# Stepwise mutation of a nanobody against a thioredoxin-like protein

The starting design is a nanobody (VHH) modelled against a thioredoxin-like fold from Negativicutes, possibly one domain of a larger protein. It lies across a helical face of the target, with CDR3 running alongside a neighbouring strand.

Target sequence: MKPLTLEICEGTSCHLLGSQDLLEAVAALPPDQRERIELREVSCLKSCHQGPSVRINGTVLPDMTPGRLVAVIHDYLSER

Starting nanobody: EVQLVESGGGLVQPGGSLTLSCAASGFAVSRNYVAWYRQAPGKKRELVAGIKSNGGTKYMDSVKGRFTISRDNAKNSVYLQMNSLRAEDTAVYYCATLDRRGGTITHVWGQGTLVTVSS

Backbone model:
Amino acid sequence: MKPLTLEICEGTSCHLLGSQDLLEAVAALPPDQRERIELREVSCLKSCHQGPSVRINGTVLPDMTPGRLVAVIHDYLSER
Amino acid sequence: EVQLVESGGGLVQPGGSLTLSCAASGFAVSRNYVAWYRQAPGKKRELVAGIKSNGGTKYMDSVKGRFTISRDNAKNSVYLQMNSLRAEDTAVYYCATLDRRGGTITHVWGQGTLVTVSS
Repeated sequence: MKPLTLEICEGTSCHLLGSQDLLEAVAALPPDQRERIELREVSCLKSCHQGPSVRINGTVLPDMTPGRLVAVIHDYLSER
Repeated sequence: EVQLVESGGGLVQPGGSLTLSCAASGFAVSRNYVAWYRQAPGKKRELVAGIKSNGGTKYMDSVKGRFTISRDNAKNSVYLQMNSLRAEDTAVYYCATLDRRGGTITHVWGQGTLVTVSS
């Protein structure tokens, strides 16, 4: 069962802002958490201003860092 | 085709050292995430150490200070130097990277190399 869909912006602007660090942080999660996530790349979320953006269960979150993303994932998986 | 081949496993005594190698093909280790995982019998596969595309490293707490991940871009290889080995380090060690084709991101695994720490 995959309760969480996570899409990471891989467009040129997001790549320059560090979207690879987000993708790699998700990939490095403990297997128990990682298996609950369907991880995808998307070409553009049109919300990359100060940091890369992600979409989590349909909601776009801008200006992400690896730490913020891991914390958001933890909160989502804990509520579910 | 992306492929990873592990080598260097074997039998060592507690306190000993061992170096694992991961030879990569189909991608450049200099621009991609590569990590070592391990799986002991009856346990879940766990991340041991990773090296990010930018060169940054991460280690699980129980191996910090004992294991070092590194890469050699010219040989397109990633290494895991394991020092001060303990019996609990016994596992099959897997090298992994990410498959990003088709938009869904999954792990690509090597075949694994067995490390046994026993007196």

Numbering is sequential along each chain and follows no antibody scheme. On the helical face, the nanobody's Y33 and S53 meet target E24, while its Y37, L98 and H107 gather around target A27. In the framework, L47 rests on target A28 and K44 forms a salt bridge with target D32. In CDR3, G103 and I105 pair backbone to backbone with target E41 and L39, and R100 reaches target Q20 and E41.

Every structure and every effect on binding here is a computational prediction, not a measurement. Each step mutates the incumbent, the best nanobody so far, and is judged against it.

## Step 1: N54R

N54, in CDR2, only grazes target D21. With arginine there, the variant outperforms the start in silico and becomes the incumbent. R54 lightly brushes target H15, G18 and D21. Such faint contacts explain little, though a positive charge plausibly suits the acidic D21.

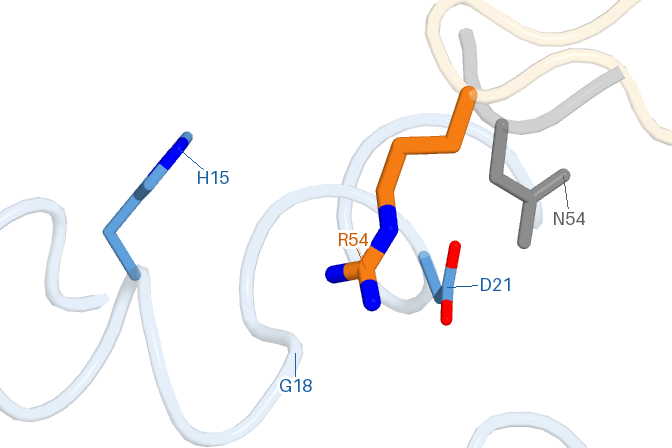
N54R beside target H15, G18 and D21, with the old side chain gray, the new one orange and target residues blue. Dashes in these pictures mark polar contacts in a single prediction; a bond that most other predictions lack is treated as absent in the text.

## Step 2: L98F

CDR3's L98, which rests against target A27, becomes phenylalanine. The variant underperforms badly in silico, and leucine stays. No reliable pose emerges, so one can only infer that the site is fitted to leucine's size and shape.

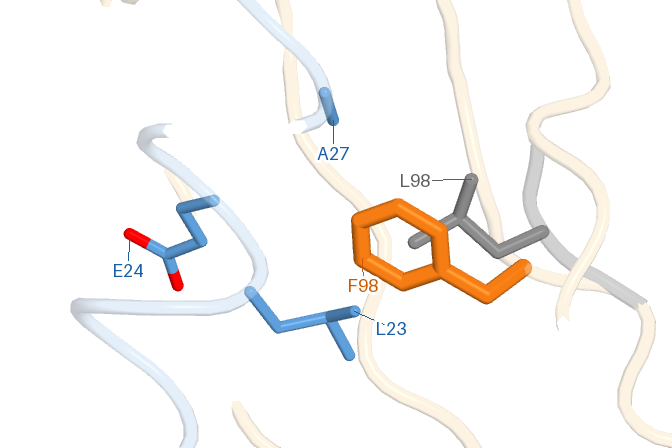
L98F with target L23, E24 and A27.

## Step 3: K52F

Phenylalanine replaces K52, a CDR2 residue that scarcely reaches target E24. This mutation outperforms the incumbent in silico and is carried forward. F52 lies against target E24 and A28. Nearby, Y33 gains contact with target A27 and A28, and Y37 with target P31. A nonpolar side chain of this size probably helps the nanobody settle onto the helix.

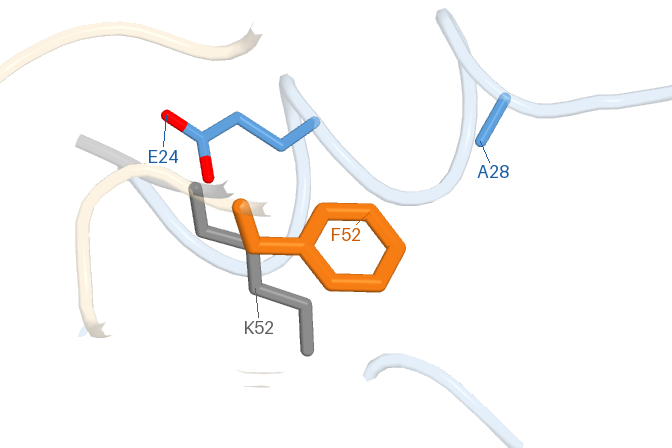
K52F with target E24 and A28.

## Step 4: R54I and K58R

In the incumbent's CDR2, R54 now forms a salt bridge with target D21, and K58 hydrogen-bonds to the backbone of target A28. Changed to isoleucine and arginine respectively, they give a variant that underperforms by a wide margin in silico and is dropped. It cannot be placed with confidence. Losing the charge pair, disturbing the backbone bond, or both could be responsible.

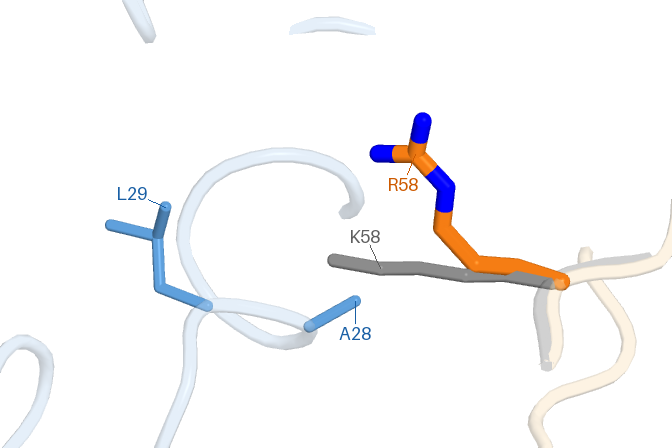
K58R overlaid on the incumbent's pose, near target A28 and L29.

## Step 5: L98W and I105L

L98, on target A27, becomes tryptophan, and I105 becomes leucine. The isoleucine nestles among target L23, L39 and E41, with its backbone bonded to target R34 and L39. In silico, the pair greatly underperforms the incumbent.

W98 still meets target A27, but L105 retains only packing against target L39. The nanobody's Y37, L47 and H107 also lose contacts with the helix. This suggests a broadly unseated interface, with neither mutation isolated as the cause.

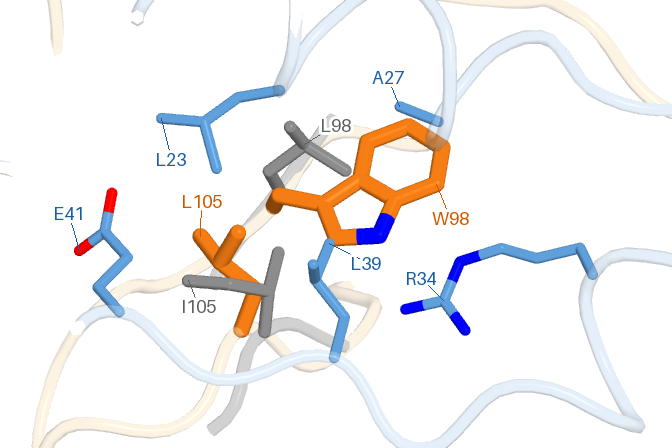
L98W and I105L with target L23, A27, R34, L39 and E41.

## Step 6: S53N

S53 in CDR2 hydrogen-bonds to target E24 through both backbone and side chain. Asparagine here underperforms severely in silico, so serine remains.

N53 keeps bonding to target E24 and adds contacts with Q20 and D21, and new salt bridges appear elsewhere. However, Y33 leaves target A27, Y37 leaves target P31, and R100 loses its bond to target Q20. The larger residue may shift the pose, but the contacts do not clearly explain so large a drop.

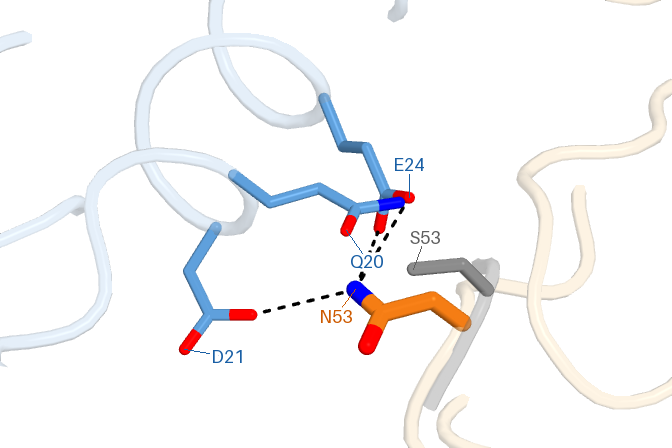
S53N with target Q20, D21 and E24.

## Step 7: K58R and L98V

Arginine replaces K58, which bonds to the backbone of target A28, while valine replaces L98 on target A27. The combination strongly underperforms in silico and is set aside. Its placement is uncertain. Valine may be too short for the site, although K58R, shared with step 4, is also suspect.

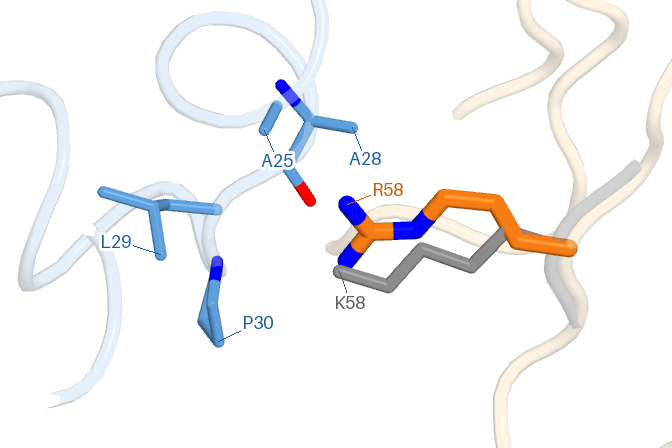
K58R overlaid on the incumbent's pose, near target A25, A28, L29 and P30.

## Step 8: F52M

F52, lying against target E24 and A28, becomes methionine. The variant roughly matches the incumbent in silico, and phenylalanine is retained. M52 only skims the same residues, which suggests that moderate nonpolar bulk matters more here than an aromatic ring.

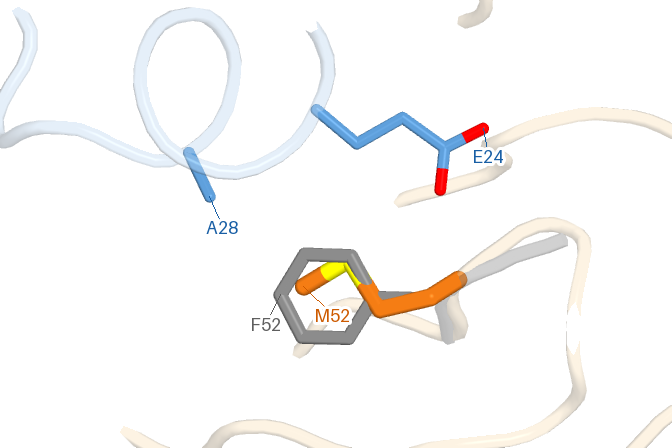
F52M with target E24 and A28.

## Step 9: K58N

K58 donates a hydrogen bond to the backbone of target A28, and now changes alone, to asparagine. The result underperforms in silico and is not kept. N58 hardly reaches A28 and the bond is gone, probably because the shorter side chain cannot span the gap.

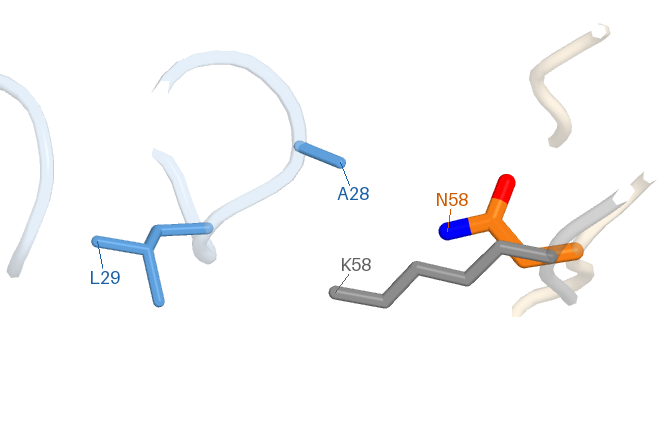
K58N with target A28 and L29.

## Step 10: F52W

Tryptophan takes the place of F52 over target E24 and A28. In silico it underperforms the incumbent by a large margin. W52 covers the same residues, but Y33 and Y37 lose the packing they gained in step 3. The larger ring may hold these neighbours away from the helix.

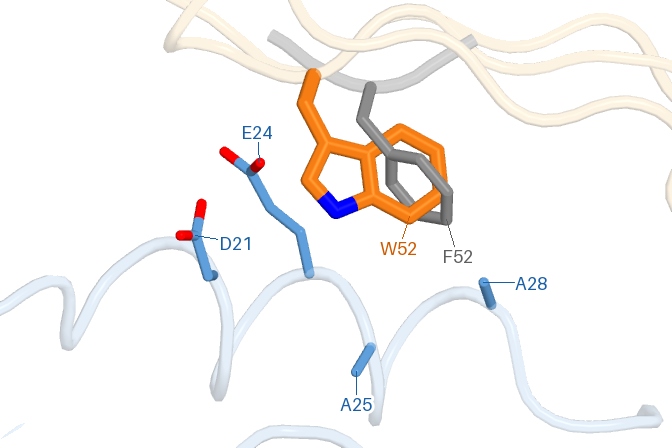
F52W with target D21, E24, A25 and A28.

## Step 11: R54S and H107D

Serine replaces R54, the partner of target D21. Aspartate replaces CDR3's H107, which leans on target A27 and bonds to its backbone. Together they underperform in silico, leaving the incumbent unchanged. S54 has no stable contact, and D107 trades target A27 for a salt bridge with target R34. That new bridge apparently does not repay the combined losses.

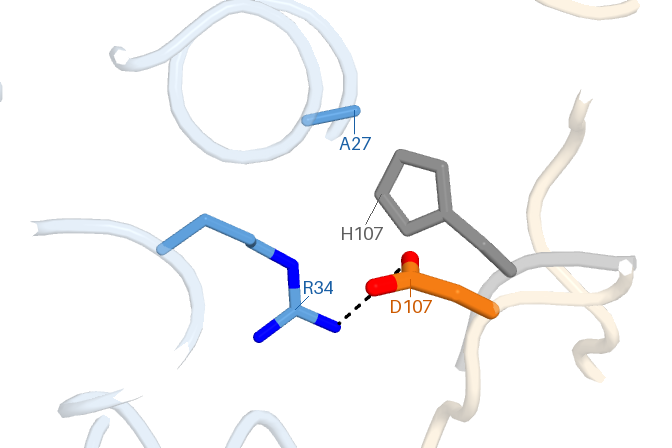
H107D with target A27 and R34.

## Step 12: F52Y and T104N

F52, on target E24 and A28, becomes tyrosine, while CDR3's T104, in glancing contact with target L39 and R40, becomes asparagine. This variant underperforms the incumbent in silico. Y52 preserves the packing, and N104 lies against target R40 and hydrogen-bonds to it, so the contacts leave the result unexplained.

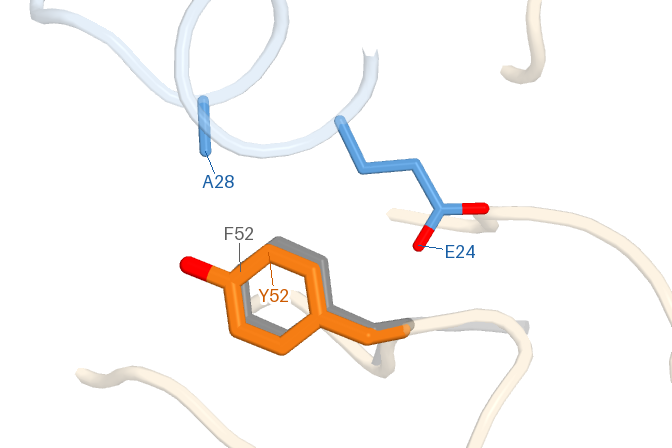
F52Y with target E24 and A28.

## Step 13: S53D

Aspartate is substituted for S53, a hydrogen-bond partner of target E24. The mutation heavily underperforms in silico and is discarded. There is no dependable pose to inspect, but replacing a small hydrogen-bond donor with a negative charge beside a glutamate is likely to cause repulsion.

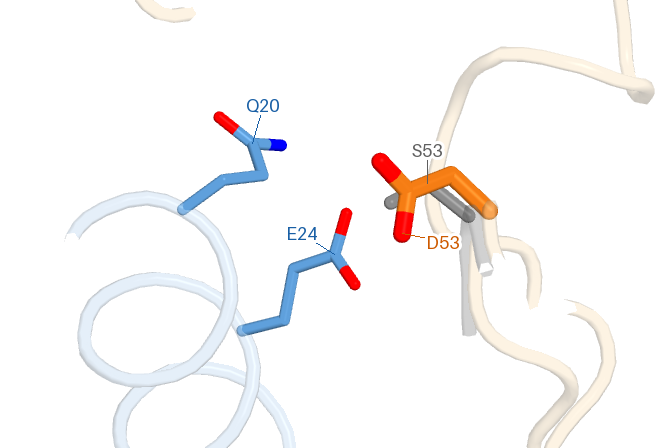
S53D overlaid on the incumbent's pose, near target Q20 and E24.

## Step 14: L98R

L98, in contact with target A27, changes to arginine. In silico, the variant drastically underperforms the incumbent. Its position on the target is unresolved. A long, charged side chain is presumably a poor substitute for leucine against an alanine methyl group.

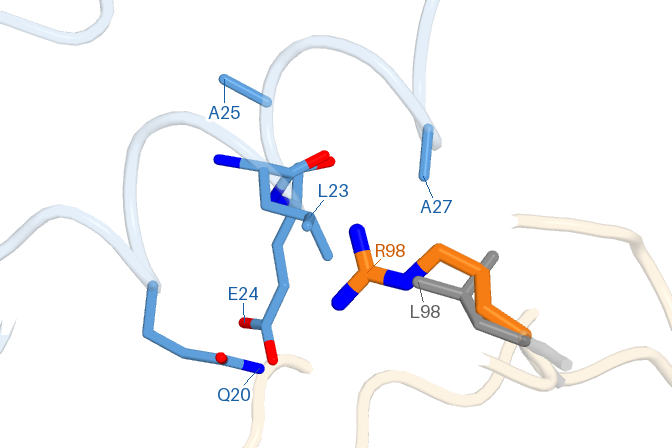
L98R overlaid on the incumbent's pose, near target Q20, L23, E24, A25 and A27.

## Step 15: R100M

R100 in CDR3 hydrogen-bonds to target Q20 and forms a salt bridge with target E41. Methionine in its place underperforms sharply in silico, so arginine stays. No trustworthy pose is found. Methionine has much of arginine's length but lacks its charge and donor groups, suggesting that the polar tip is what matters.

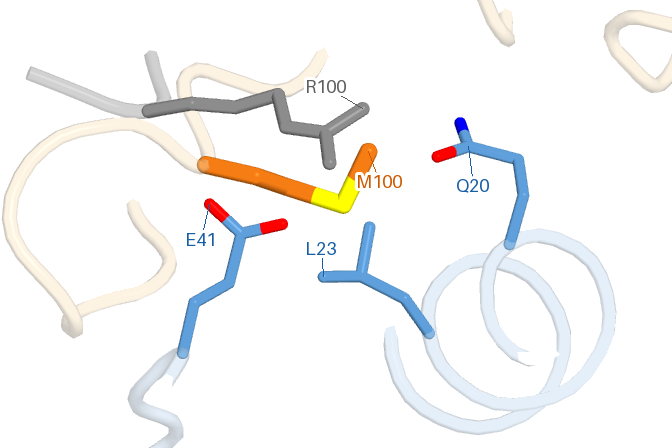
R100M overlaid on the incumbent's pose, near target Q20, L23 and E41.

## Step 16: I105V and T106E

I105, seated among target L23, L39 and E41, becomes valine. Its neighbour T106, just within reach of target R34, becomes glutamate. The pair outperforms the incumbent in silico, and both mutations are carried forward.

V105 preserves the packing and the backbone bonds to target R34 and L39. E106 still only brushes R34, while the nanobody's H107 now packs against it. Valine, β-branched like isoleucine, probably suits strand pairing, and glutamate may complement the nearby arginine. Neither can be credited alone.

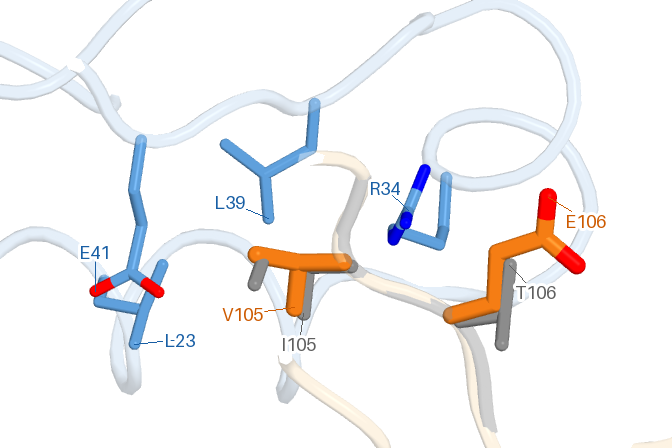
I105V and T106E with target L23, R34, L39 and E41.

## Step 17: Y33G

CDR1's Y33 spreads across target E24, A27 and A28. With glycine there, the design greatly underperforms the incumbent in silico. It cannot be reliably positioned. Removing the side chain probably leaves a hollow over the helix and may loosen the nanobody's backbone.

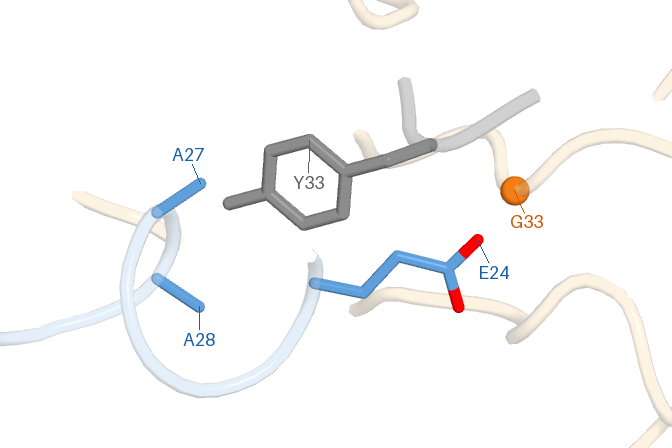
Y33G overlaid on the incumbent's pose, near target E24, A27 and A28.

## Step 18: F52K

F52, resting on target E24 and A28, returns to the original lysine. The reversion underperforms in silico and is not adopted. K52 merely grazes target E24, and Y33 and Y37 give up their added packing. This mirrors step 3 and supports the idea that position 52 helps seat its neighbours.

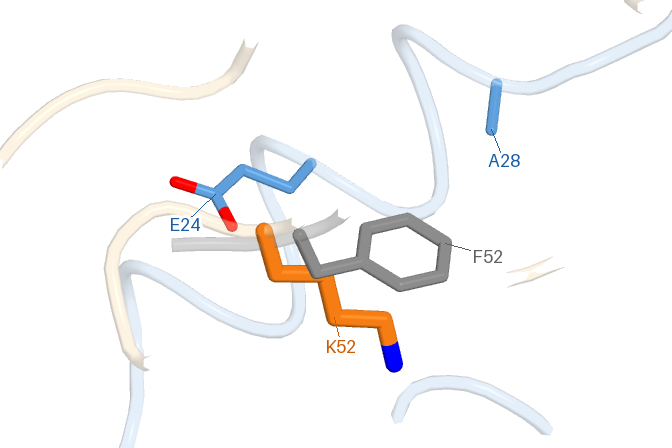
F52K with target E24 and A28.

## Step 19: Y33L

Leucine replaces Y33 over target E24, A27 and A28. In silico, this variant underperforms the incumbent. L33 touches target E24 and bonds to it through its own backbone, but misses both alanines, and H107 loses its packing on target R34. Leucine seems to supply only part of the ring's broad surface.

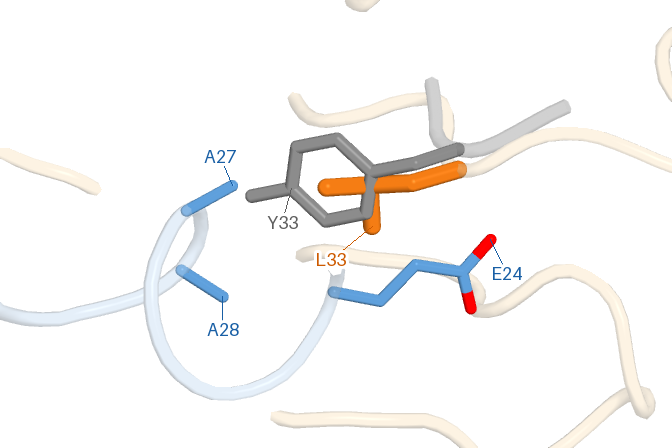
Y33L with target E24, A27 and A28.

## The final design: K52F, N54R, I105V and T106E

The best design overall is the incumbent from step 16. It far outperforms the start in silico, and its interface is predicted with confidence.

Final nanobody: EVQLVESGGGLVQPGGSLTLSCAASGFAVSRNYVAWYRQAPGKKRELVAGIFSRGGTKYMDSVKGRFTISRDNAKNSVYLQMNSLRAEDTAVYYCATLDRRGGTVEHVWGQGTLVTVSS

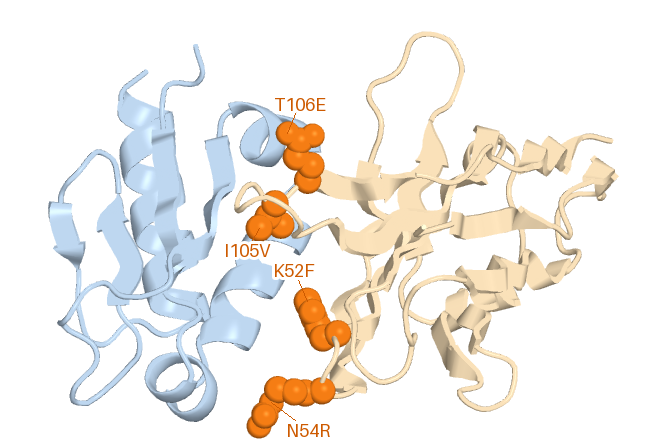
The final complex, with the target pale blue, the nanobody pale orange and side chains that differ from the start as orange spheres.

## What this target wants from a binder

Over the target's helical patch of E24, A27 and A28, the predictions favor closely fitted packing: a broad ring at nanobody position 33, leucine at 98, and phenylalanine or methionine at 52, with framework L47 alongside. The nanobody's Y37, K58 and H107 add hydrogen bonds to the helix backbone.

The target's acidic residues are best met, in these models, by hydrogen-bond donors and positive charges. Small S53 serves target E24, R54 pairs with target D21, and R100 with target E41. Along the target strand, the predictions favor backbone pairing through nanobody G103 and a β-branched residue at 105, with valine ranking best in the company of E106.

The predictions argue against phenylalanine or arginine at 98, tryptophan or lysine at 52, asparagine or aspartate at 53, smaller side chains at 33 or 58, and removing the charge at 100. K58R is doubtful, though it appears only alongside other mutations. As S53N shows, extra local contacts do not guarantee better predicted binding, so judge each mutation across the whole interface.